Tuning a minibinder against a CRP-like cAMP-binding protein

The target is a CRP-like cAMP-binding protein from Blautia: MDQLGNYEKILTHSCLFRQKNKEELKKLCSLLGGRIQDYGKGQLLLHEGDTVGQLGIVLEGEVRIVRIDMEGNERLFQKLVPSYMLGADVVCTPTRQSPYSAYGSQDAKVWYFDWMPGHEKWEEELERRLMEFIANENVRKFYRIDILSTKSVRMRVLKYLRIQCRKRGSDTVEIPYSREEMANYLCVNRSVLSDELGRMQEEGLITFRKNRFTLCEGVSSYK

The starting binder has 94 residues: DDDDFSEDDFLEQMVEFFLDLYKENGGDEKEAEDFRKDIDSAKDKLDKYERIIKFLESLIKFFKSQGDDESEEIVYMLKENIDLLKFFIKLAKS

In silico complex, binder last:
């Protein structure tokens, strides 16, 4: 509660607590309780297979969601920035066993709290918001499967960028990945990705600078 | 708008996604129509959830029979969606 007072803006940007005023937020945080956990860069928050009993909201820093493949290579699934929720998709499963690992890519703080206690009015609203968050995360997973089932590097890039642009409602998007992270996310060799992006730009399909991409006319028409 | 969650829209997106995935991976168009008709015949929301779960279970059998790495990822995803639907059923009953 008082520990969370410095994070009012972060919490009200989260799915669960958006549009809550200071007094409403204070009441909800007091009711939910929980604790803030600090993590150093590279420190593991969650290991694949761990039982997850709490929801988390990132307050500071950045958390990477990964899986380790059969060869021991790290596969990036998502980066969680402040306001994003950790563990919601796991607590809804029968085993509550995490299918992924999570660690801080920089120093991070996460507020953990138990699955909602029972208060009729706000419980219903928060429950609906949790359902919405989980549903949106599920849709993001649909997009990932579609991308990874595509053999063409160019088509993987286009599918990814179309999804990001659709979410933003714009033909221009800043993606949350460095080039190395983007290649990892798309399961493509970094140098192959870089070469393909160059060719796509030469052909007039996209323009880009660093992590900012623009889909050119005609390419963004898929909805 | 982020505040306008529709459970019916979510279920429809899920059904459409998996029907398309089934057809794109060699699924029979007539069987896809049969799945759609079964789901649309649901009498209430709980019945609809149960019919969608049954549909996803049928797709698990289909994709397991394909035997490739891509189908294994799809089977994993199908199982995750079944778990999600069971969770939503629990929420609706509480």
């Amino acid at each position: 509660m008082d520990q969370l007072g410095n994070y009012e803006k972060i919490l009200t940007h989260s799915c669960l607590f958006r549009q809550k005023n200071k007094e409403e937020l204070k009441k909800l945080c007091s009711l939910l309780g929980g604790r803030i956990q600090d993590y150093g860069k590279g420190q593991l928050l969650l290991h694949e297979g761990d039982t997850v009993g709490q929801l988390g909201i990132v307050l500071e820093g950045e958390v990477r969601i990964v899986r380790i493949d059969m060869e021991g290579n790290e596969r990036l699934f998502q980066k969680l920035v402040p306001s994003y929720m950790l563990g919601a998709d796991v607590v809804c499963t029968p085993t509550r066993q995490s299918p992924y690992s999570a660690y801080g890519s920089q120093d991070a703080k996460v507020w953990y709290f138990d699955w909602m206690p029972g208060h009729e009015k706000w419980e219903e609203e928060l429950e609906r918001r949790l359902m919405e968050f989980i549903a949106n995360e599920n849709v993001r997973k649909f997009y990932r499967i579609d991308i990874l089932s595509t053999k063409s590097v160019r088509m993987r890039v286009l599918k990814y960028l179309r999804i990001q642009c659709r979410k933003r409602g714009s033909d221009t998007v800043e993606i949350p990945y460095s080039r190395e992270e983007m290649a990892n996310y798309l399961c493509v060799n970094r140098s192959v990705l870089s070469d393909e992006l160059g060719r796509m730009q030469e052909e007039g399909l996209i323009t880009f600078r660093k992590n900012r991409f623009t889909l050119c006319e005609g390419v963004s028409s898929y909805k | 708008d982020d505040d306008d969650f529709s459970e019916d829209d979510f279920l429809e997106q899920m059904v459409e996604f998996f029907l398309d995935l089934y057809k794109e991976n060699g699924g029979d168009e007539k069987e896809a129509e049969d799945f759609r008709k079964d789901i649309d015949s649901a009498k209430d929301k709980l019945d609809k959830y149960e019919r969608i779960i049954k549909f996803l279970e049928s797709l698990i059998k289909f994709f397991k029979s394909q035997g490739d790495d891509e189908s294994e990822e799809i089977v994993y995803m199908l199982k995750e969606n079944i778990d999600l639907l069971k969770f939503f059923i629990k929420l609706a009953k509480s």

The site centers on a target helix bearing M131, I134, A135, N138, F142 and I145, with C92, P94 and W115 in nearby loops. The binder meets it with helices 1 and 4 and its N-terminal loop. All structures and binding outcomes here are computational estimates, and none has been measured. Each design is made from, and compared with, the best one so far, called the parent sequence.

1. Should you prioritize E70→L when choosing which binders to make? Result: Yes, predicted binding rises. On binder helix 4, glutamate only grazes target S149, whereas leucine packs against it. A nonpolar side chain probably settles here more easily than a charge that prefers water. The mutation joins the parent sequence.

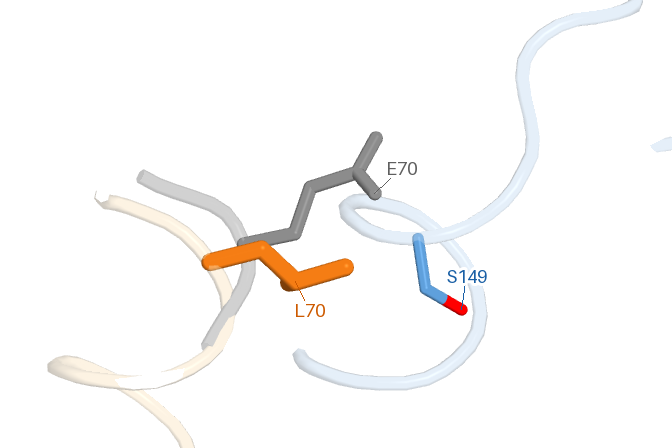
E70→L beside target S149, with the old side chain gray, the new one orange and the target in blue. Dashes in these pictures mark polar contacts in a single prediction; the discussion ignores those that don't recur across predictions.

2. How does Y76→V + F88→V change binding? Result: It is predicted to erode binding. In the parent sequence, Y76 brushes target P99 and F88 rests on target M131. The mutant cannot be placed reliably on the target, so its contacts are unknown, though shrinking two rings plausibly removes useful packing surface. Neither mutation is kept.

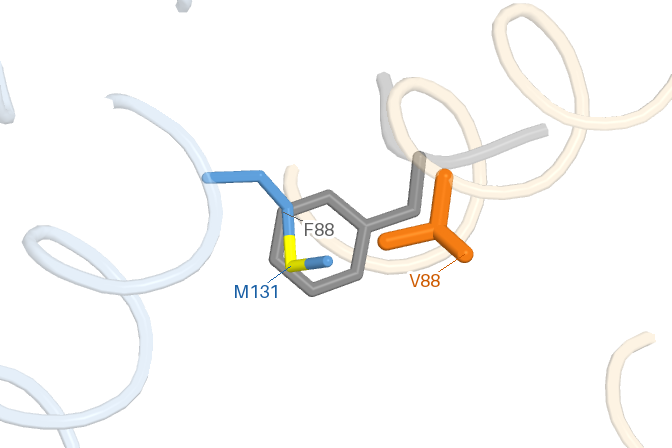
F88→V with target M131.

3. If the parent sequence acquires L19→V + M77→F, which way does binding move? Result: Upward, the prediction says. Methionine at binder position 77 touches target F142 and I145; phenylalanine keeps both and adds N138 and K141. Binder E80 also gains a salt bridge to target K141, while binder N81 loses target F142. The broad ring is the likelier contributor, since position 19 makes no steady contact, but the two are not tested separately. Both carry forward.

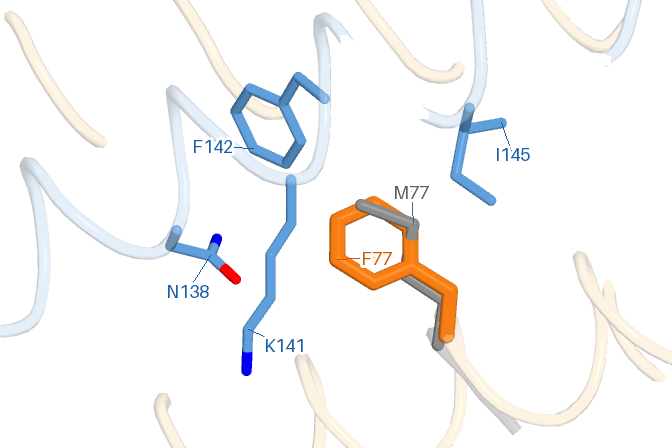
M77→F among target N138, K141, F142 and I145.

4. Can D1→S + D69→Q + E72→Y + L84→I be regarded as beneficial? Result: Yes, computed binding improves. Binder positions 69 and 72, previously without steady partners, now both lie against target M70, and Q69 hydrogen-bonds to its backbone. Binder S1 skims target R18, and I84 meets target I134 and N138 just as leucine does. The new hold on the M70 loop may help, though credit cannot be divided here. All four are kept.

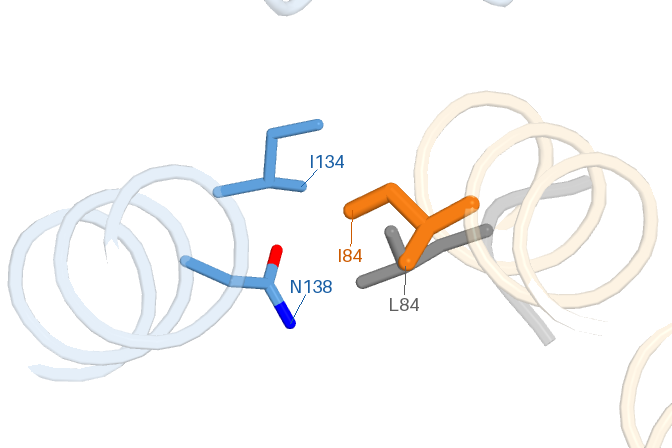
L84→I beside target I134 and N138.

5. Does L70→I deserve priority? Result: Not particularly; predicted binding is about the same. Either isomer sits against target L148 and S149, suggesting that this spot accepts both nonpolar shapes. Binder Y76 loses its contact with target P99 at little apparent cost. The parent sequence keeps leucine.

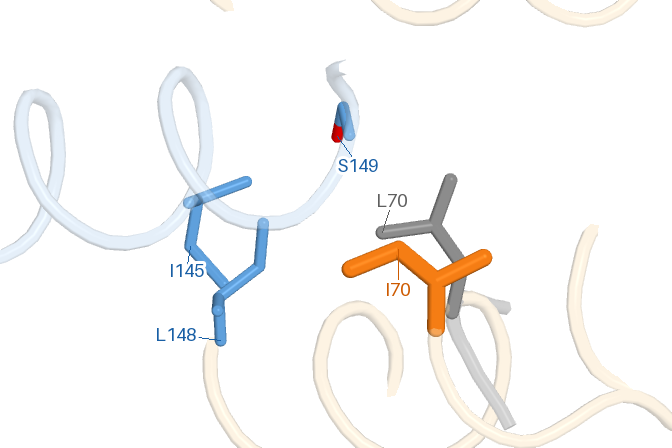
L70→I near target I145, L148 and S149.

6. What does E73→V + I74→Y do to binding? Result: It sharply erodes modelled binding. Valine gives up the salt bridge from binder E73 to target R67. Tyrosine presses on target I145, which the isoleucine hardly reaches, but binder L21, L70 and Y72 lose target I145, L148 and M70, respectively. The bulky ring may displace its neighbors, although either mutation could be responsible. Both are dropped.

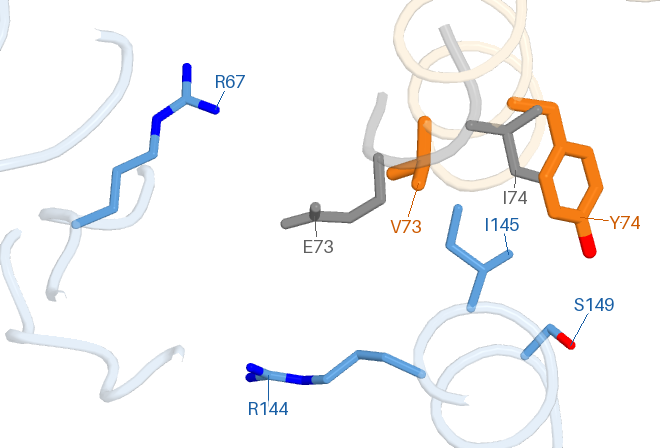
E73→V + I74→Y with target R67, R144, I145 and S149.

7. Suppose the parent sequence takes on F17→M + F77→S: where does binding go? Result: Downward, by prediction. At binder position 17, methionine keeps target F142 but loses I145. At 77, serine retains only a glancing touch on I145 in place of the ring's broad contact. Aromatic cover over this hydrophobic patch seems valuable, and both phenylalanines stay.

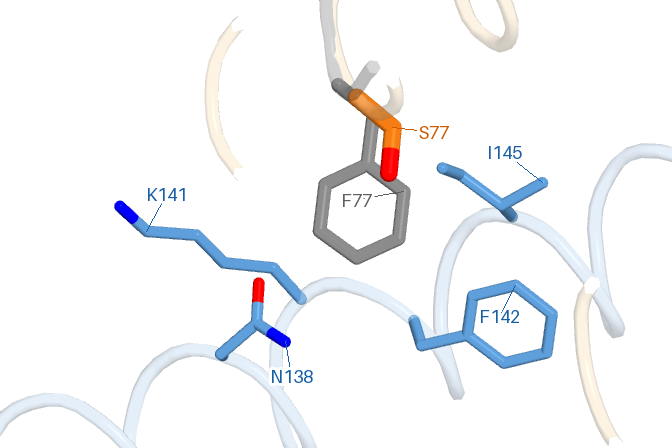
F77→S facing target N138, K141, F142 and I145.

8. Is D2→T + F10→H + E73→D + F77→Y good for engaging the target? Result: No, it is predicted to be strongly detrimental. Binder positions 2 and 73 lose their salt bridges to target R18 and R67, and H10 abandons the packing of F10 on target A135 and N138. Binder Y77 adds hydrogen bonds to target N138 and the F142 backbone, which apparently cannot make up for the other changes. The parent sequence stands.

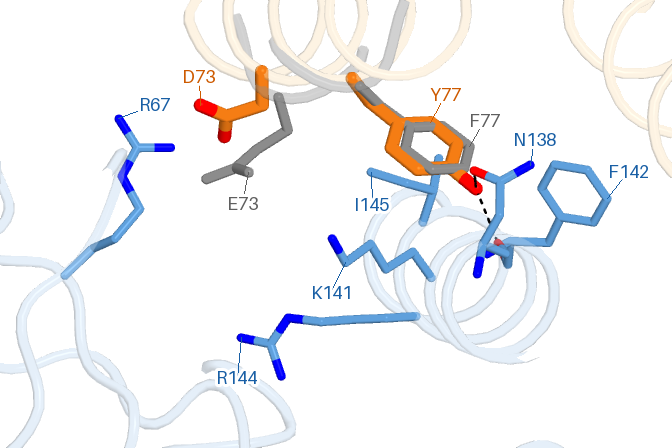
F77→Y + E73→D with target R67, N138, K141, F142 and I145.

9. Should E7→K + E73→L + F77→M + I84→L go high on your list? Result: No, expected binding falls steeply. No trustworthy arrangement of the complex emerges, so the new contacts cannot be read. The design removes the acid that pairs with target R67 and the ring over target F142 and I145, and alters side chains near target M131 and I134. No single cause can be identified, and nothing is kept.

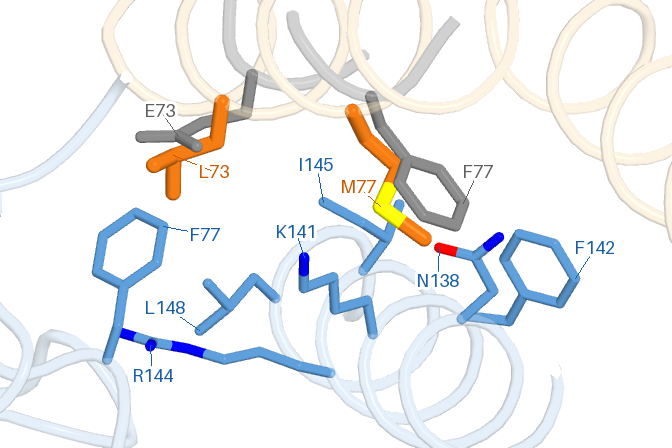
F77→M + E73→L near target N138, K141, F142, R144 and I145.

10. How does binding respond to F10→Y + F17→W + I84→E + S94→Q? Result: It is predicted to weaken greatly. Binder Y10 and E84 each trade packing on target N138 for a hydrogen bond to it. Binder W17 keeps target F142 but exchanges I145 for D146, while binder position 94 remains without a partner. Placing a carboxylate against hydrophobic target I134 is probably costly, and tryptophan may fit poorly. The set is discarded.

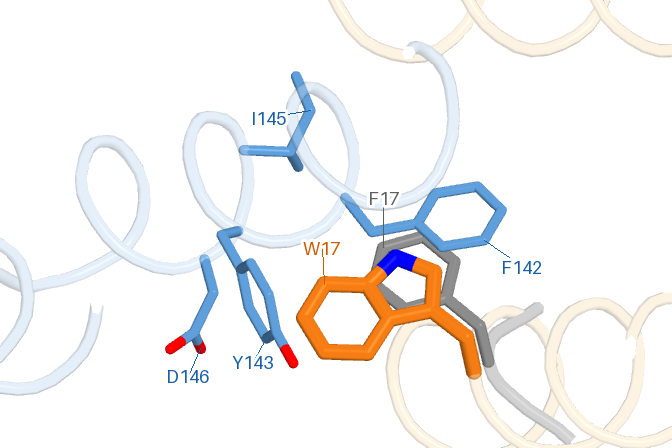
F17→W with target F142, Y143, I145 and D146.

11. Which direction would binding take with F10→Y + E16→D? Result: Upward, according to the model. Tyrosine preserves the ring's packing on target A135 and N138, adds V139 and hydrogen-bonds to N138. Binder position 16 has no steady contact either way, so tyrosine is the likelier source of the gain, and probably not the problem in design 10. Binder E73 loses its salt bridge to target R67, suggesting that this pairing is dispensable. Both mutations enter the parent sequence.

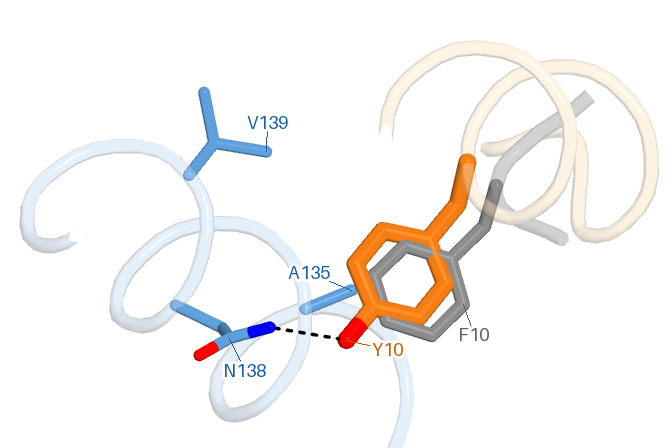
F10→Y beside target A135, N138 and V139.

12. Does E73→L + F77→I + D83→Q + F87→V count as beneficial? Result: No, computed binding is far weaker. The binder shifts on the target. Its I77 holds only target I145, L73 and Q83 make just faint contacts, and V87 leaves the cluster of target C92, W115, L130 and I134 for E127 and M131. Binder Y10 also lets go of target N138. The two lost rings may help seat the binder, and the parent sequence is retained.

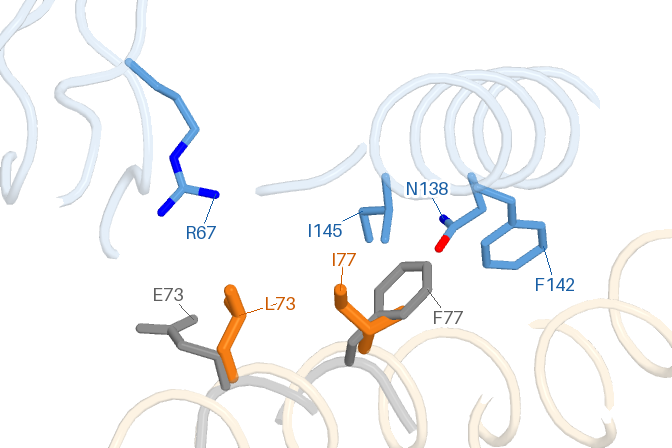
F77→I + E73→L with target R67, N138, F142 and I145, the old binder overlaid on the new pose.

13. Is I84→L worth prioritizing? Result: No, predicted binding drops sharply. Both isomers contact target I134 and N138, but with leucine, binder F87 loses target L130 and binder F88 loses target I134. Isoleucine branches nearer the backbone, which may let these neighboring rings pack closely. This lone reversal suggests that L84→I contributes to the gain in design 4. Isoleucine stays.

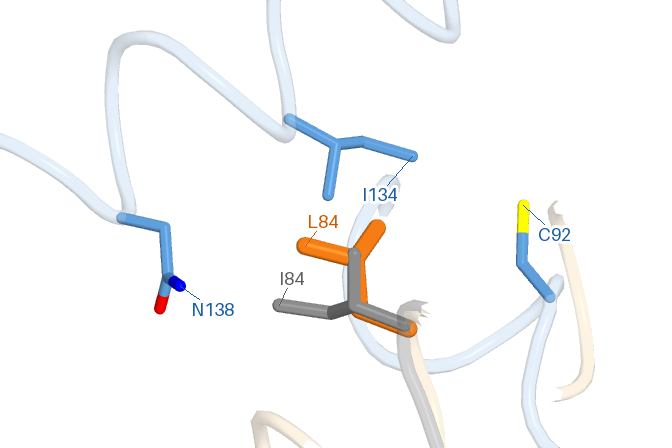
I84→L among target C92, I134 and N138.

14. What effect does E80→D + I84→L have? Result: It severely erodes expected binding. Binder D80 turns a light touch on target K141 into a salt bridge, while L84 keeps target I134 but moves from N138 to A135. Binder N81 loses its hydrogen bond to target N138, and binder D83 leaves target P94. Given design 13, leucine could account for the decline, with the new ion pair failing to offset it. Neither is adopted.

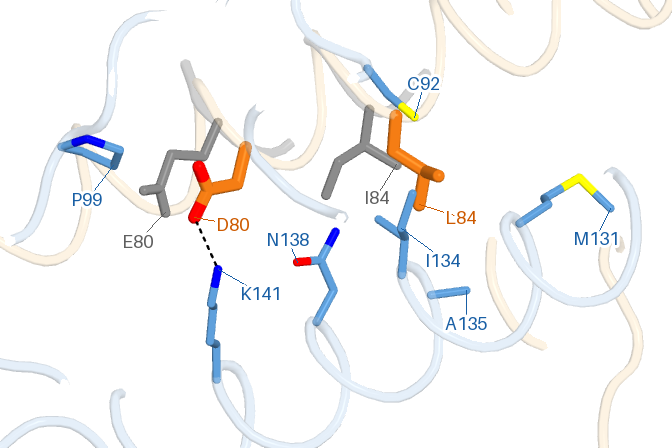
I84→L + E80→D with target I134, A135, N138 and K141.

15. If D3→S + Y76→F + E80→R + N81→H is introduced, where does binding head? Result: Downward, in the calculation. Binder S3 gains a hydrogen bond to target E132, F76 extends beyond target R67 to the target's F77, P99 and Y100, and R80 also reaches target P99. However, binder H81 replaces the hydrogen bond to target N138 with packing, and the binder's own F77 loses target F142. Gains at the rim seem not to repay disruption at the center. The parent sequence is unchanged.

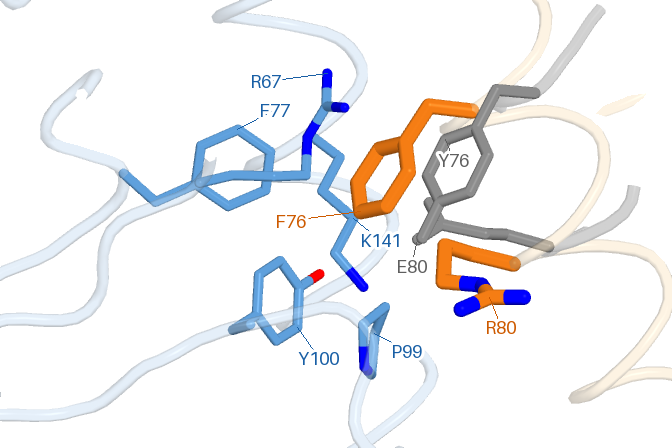
Y76→F + E80→R with target R67, F77, P99, Y100 and K141.

16. Can K86→Q be called helpful? Result: No, it is predicted to be inconsequential. Neither lysine nor glutamine makes lasting contact with the target, which probably explains why removing the charge matters so little. Lysine remains.

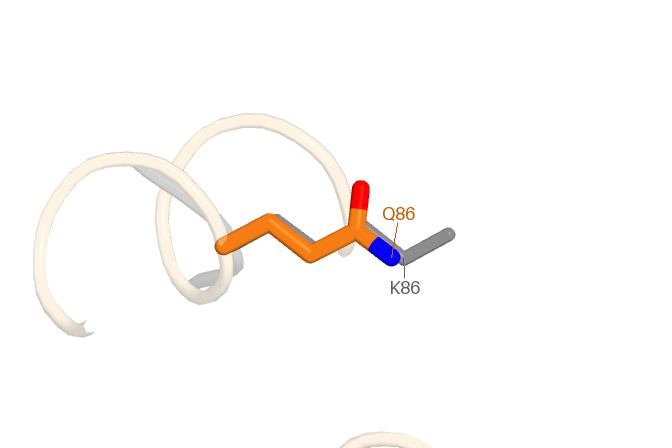
K86→Q, with no target residue close enough to draw.

17. Should you favor F17→M + Y72→V + E73→W + I84→W? Result: No, modelled binding falls a long way. Binder positions 17 and 72 lose target I145 and M70, respectively, while W73 settles on target R67. Binder W84 reaches target D89 and hydrogen-bonds to its backbone, but binder F87 loses target L130 and I134. Tryptophan at 84 may crowd that ring, though the other mutations could share the blame. None carries forward.

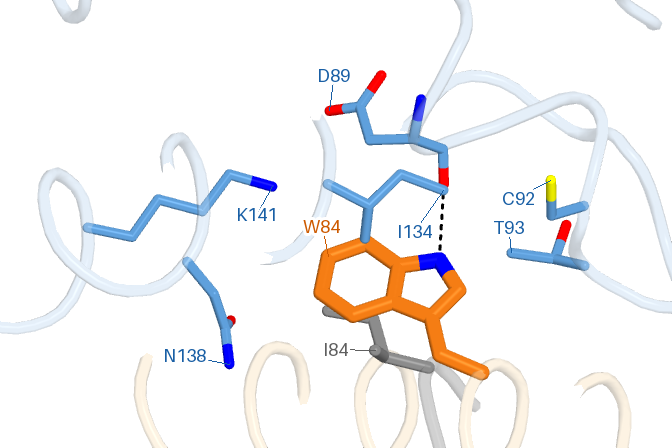
I84→W among target D89, C92, T93, I134, N138 and K141.

18. How does Q13→L + F88→M alter binding? Result: It is predicted to erode it heavily. Binder L13 packs more fully than glutamine on target V139 and F142. Binder M88 keeps target M131 but loses I134, while binder F87 and D83 lose target L130 and P94. Replacing a rigid ring with a flexible chain may loosen this end of helix 4, consistent with design 2, although neither design isolates position 88. Both mutations are set aside.

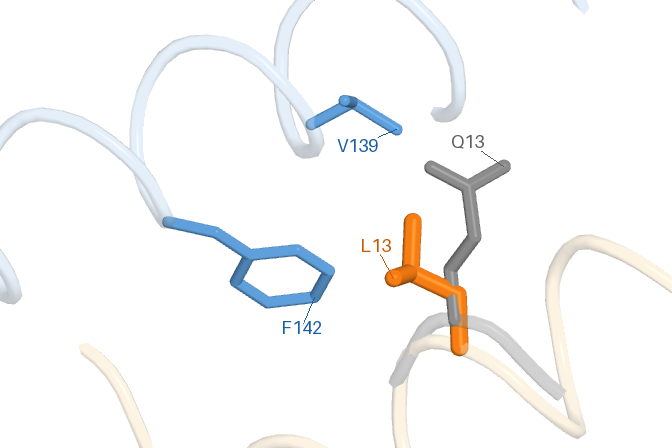
Q13→L beside target V139 and F142.

The best overall is design 11, predicted to bind far better than the start and modelled with a confident interface. It carries D1→S + F10→Y + E16→D + L19→V + D69→Q + E70→L + E72→Y + M77→F + L84→I.

Its sequence is: SDDDFSEDDYLEQMVDFFVDLYKENGGDEKEAEDFRKDIDSAKDKLDKYERIIKFLESLIKFFKSQGDQLSYEIVYFLKENIDILKFFIKLAKS

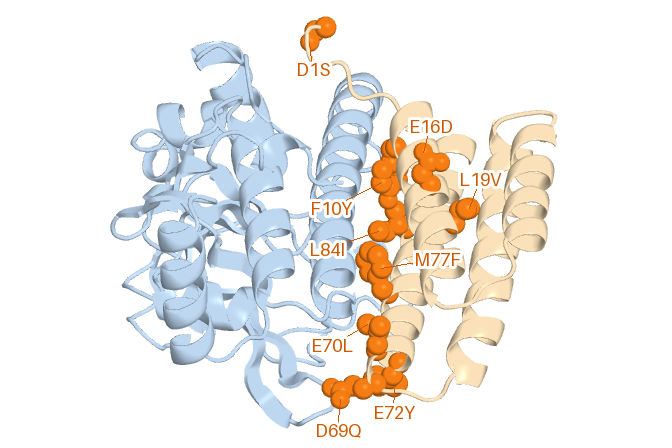
The final complex, with the target pale blue, the binder pale orange and side chains that differ from the start as orange spheres.

The predictions favor close hydrophobic packing along the target helix. On binder helix 4, that means phenylalanine at 77 over target F142 and I145, isoleucine at 84 against target I134, and phenylalanines at 87 and 88 toward target W115, L130, M131 and I134. Position 70 prefers leucine or isoleucine to glutamate near target L148 and S149. Helix 1 adds F17 over target F142 and I145. Among polar contacts, the favored design hydrogen-bonds to target N138 through binder Y10 and N81, while binder Q69 and Y72 extend the packing to target M70. Of these preferences, only those at 70 and 84 rest on single mutations; the others are inferred from combinations.

The predictions argue against leucine at binder position 84 and, less directly, against charge or great bulk there. They also disfavor replacing the phenylalanines at 17, 77, 87 and 88. Every design that changes binder E73 is computed to bind far worse, but always alongside other mutations, and its light final contacts offer no clear reason. An added salt bridge or hydrogen bond is best avoided when it comes at the expense of the central packing.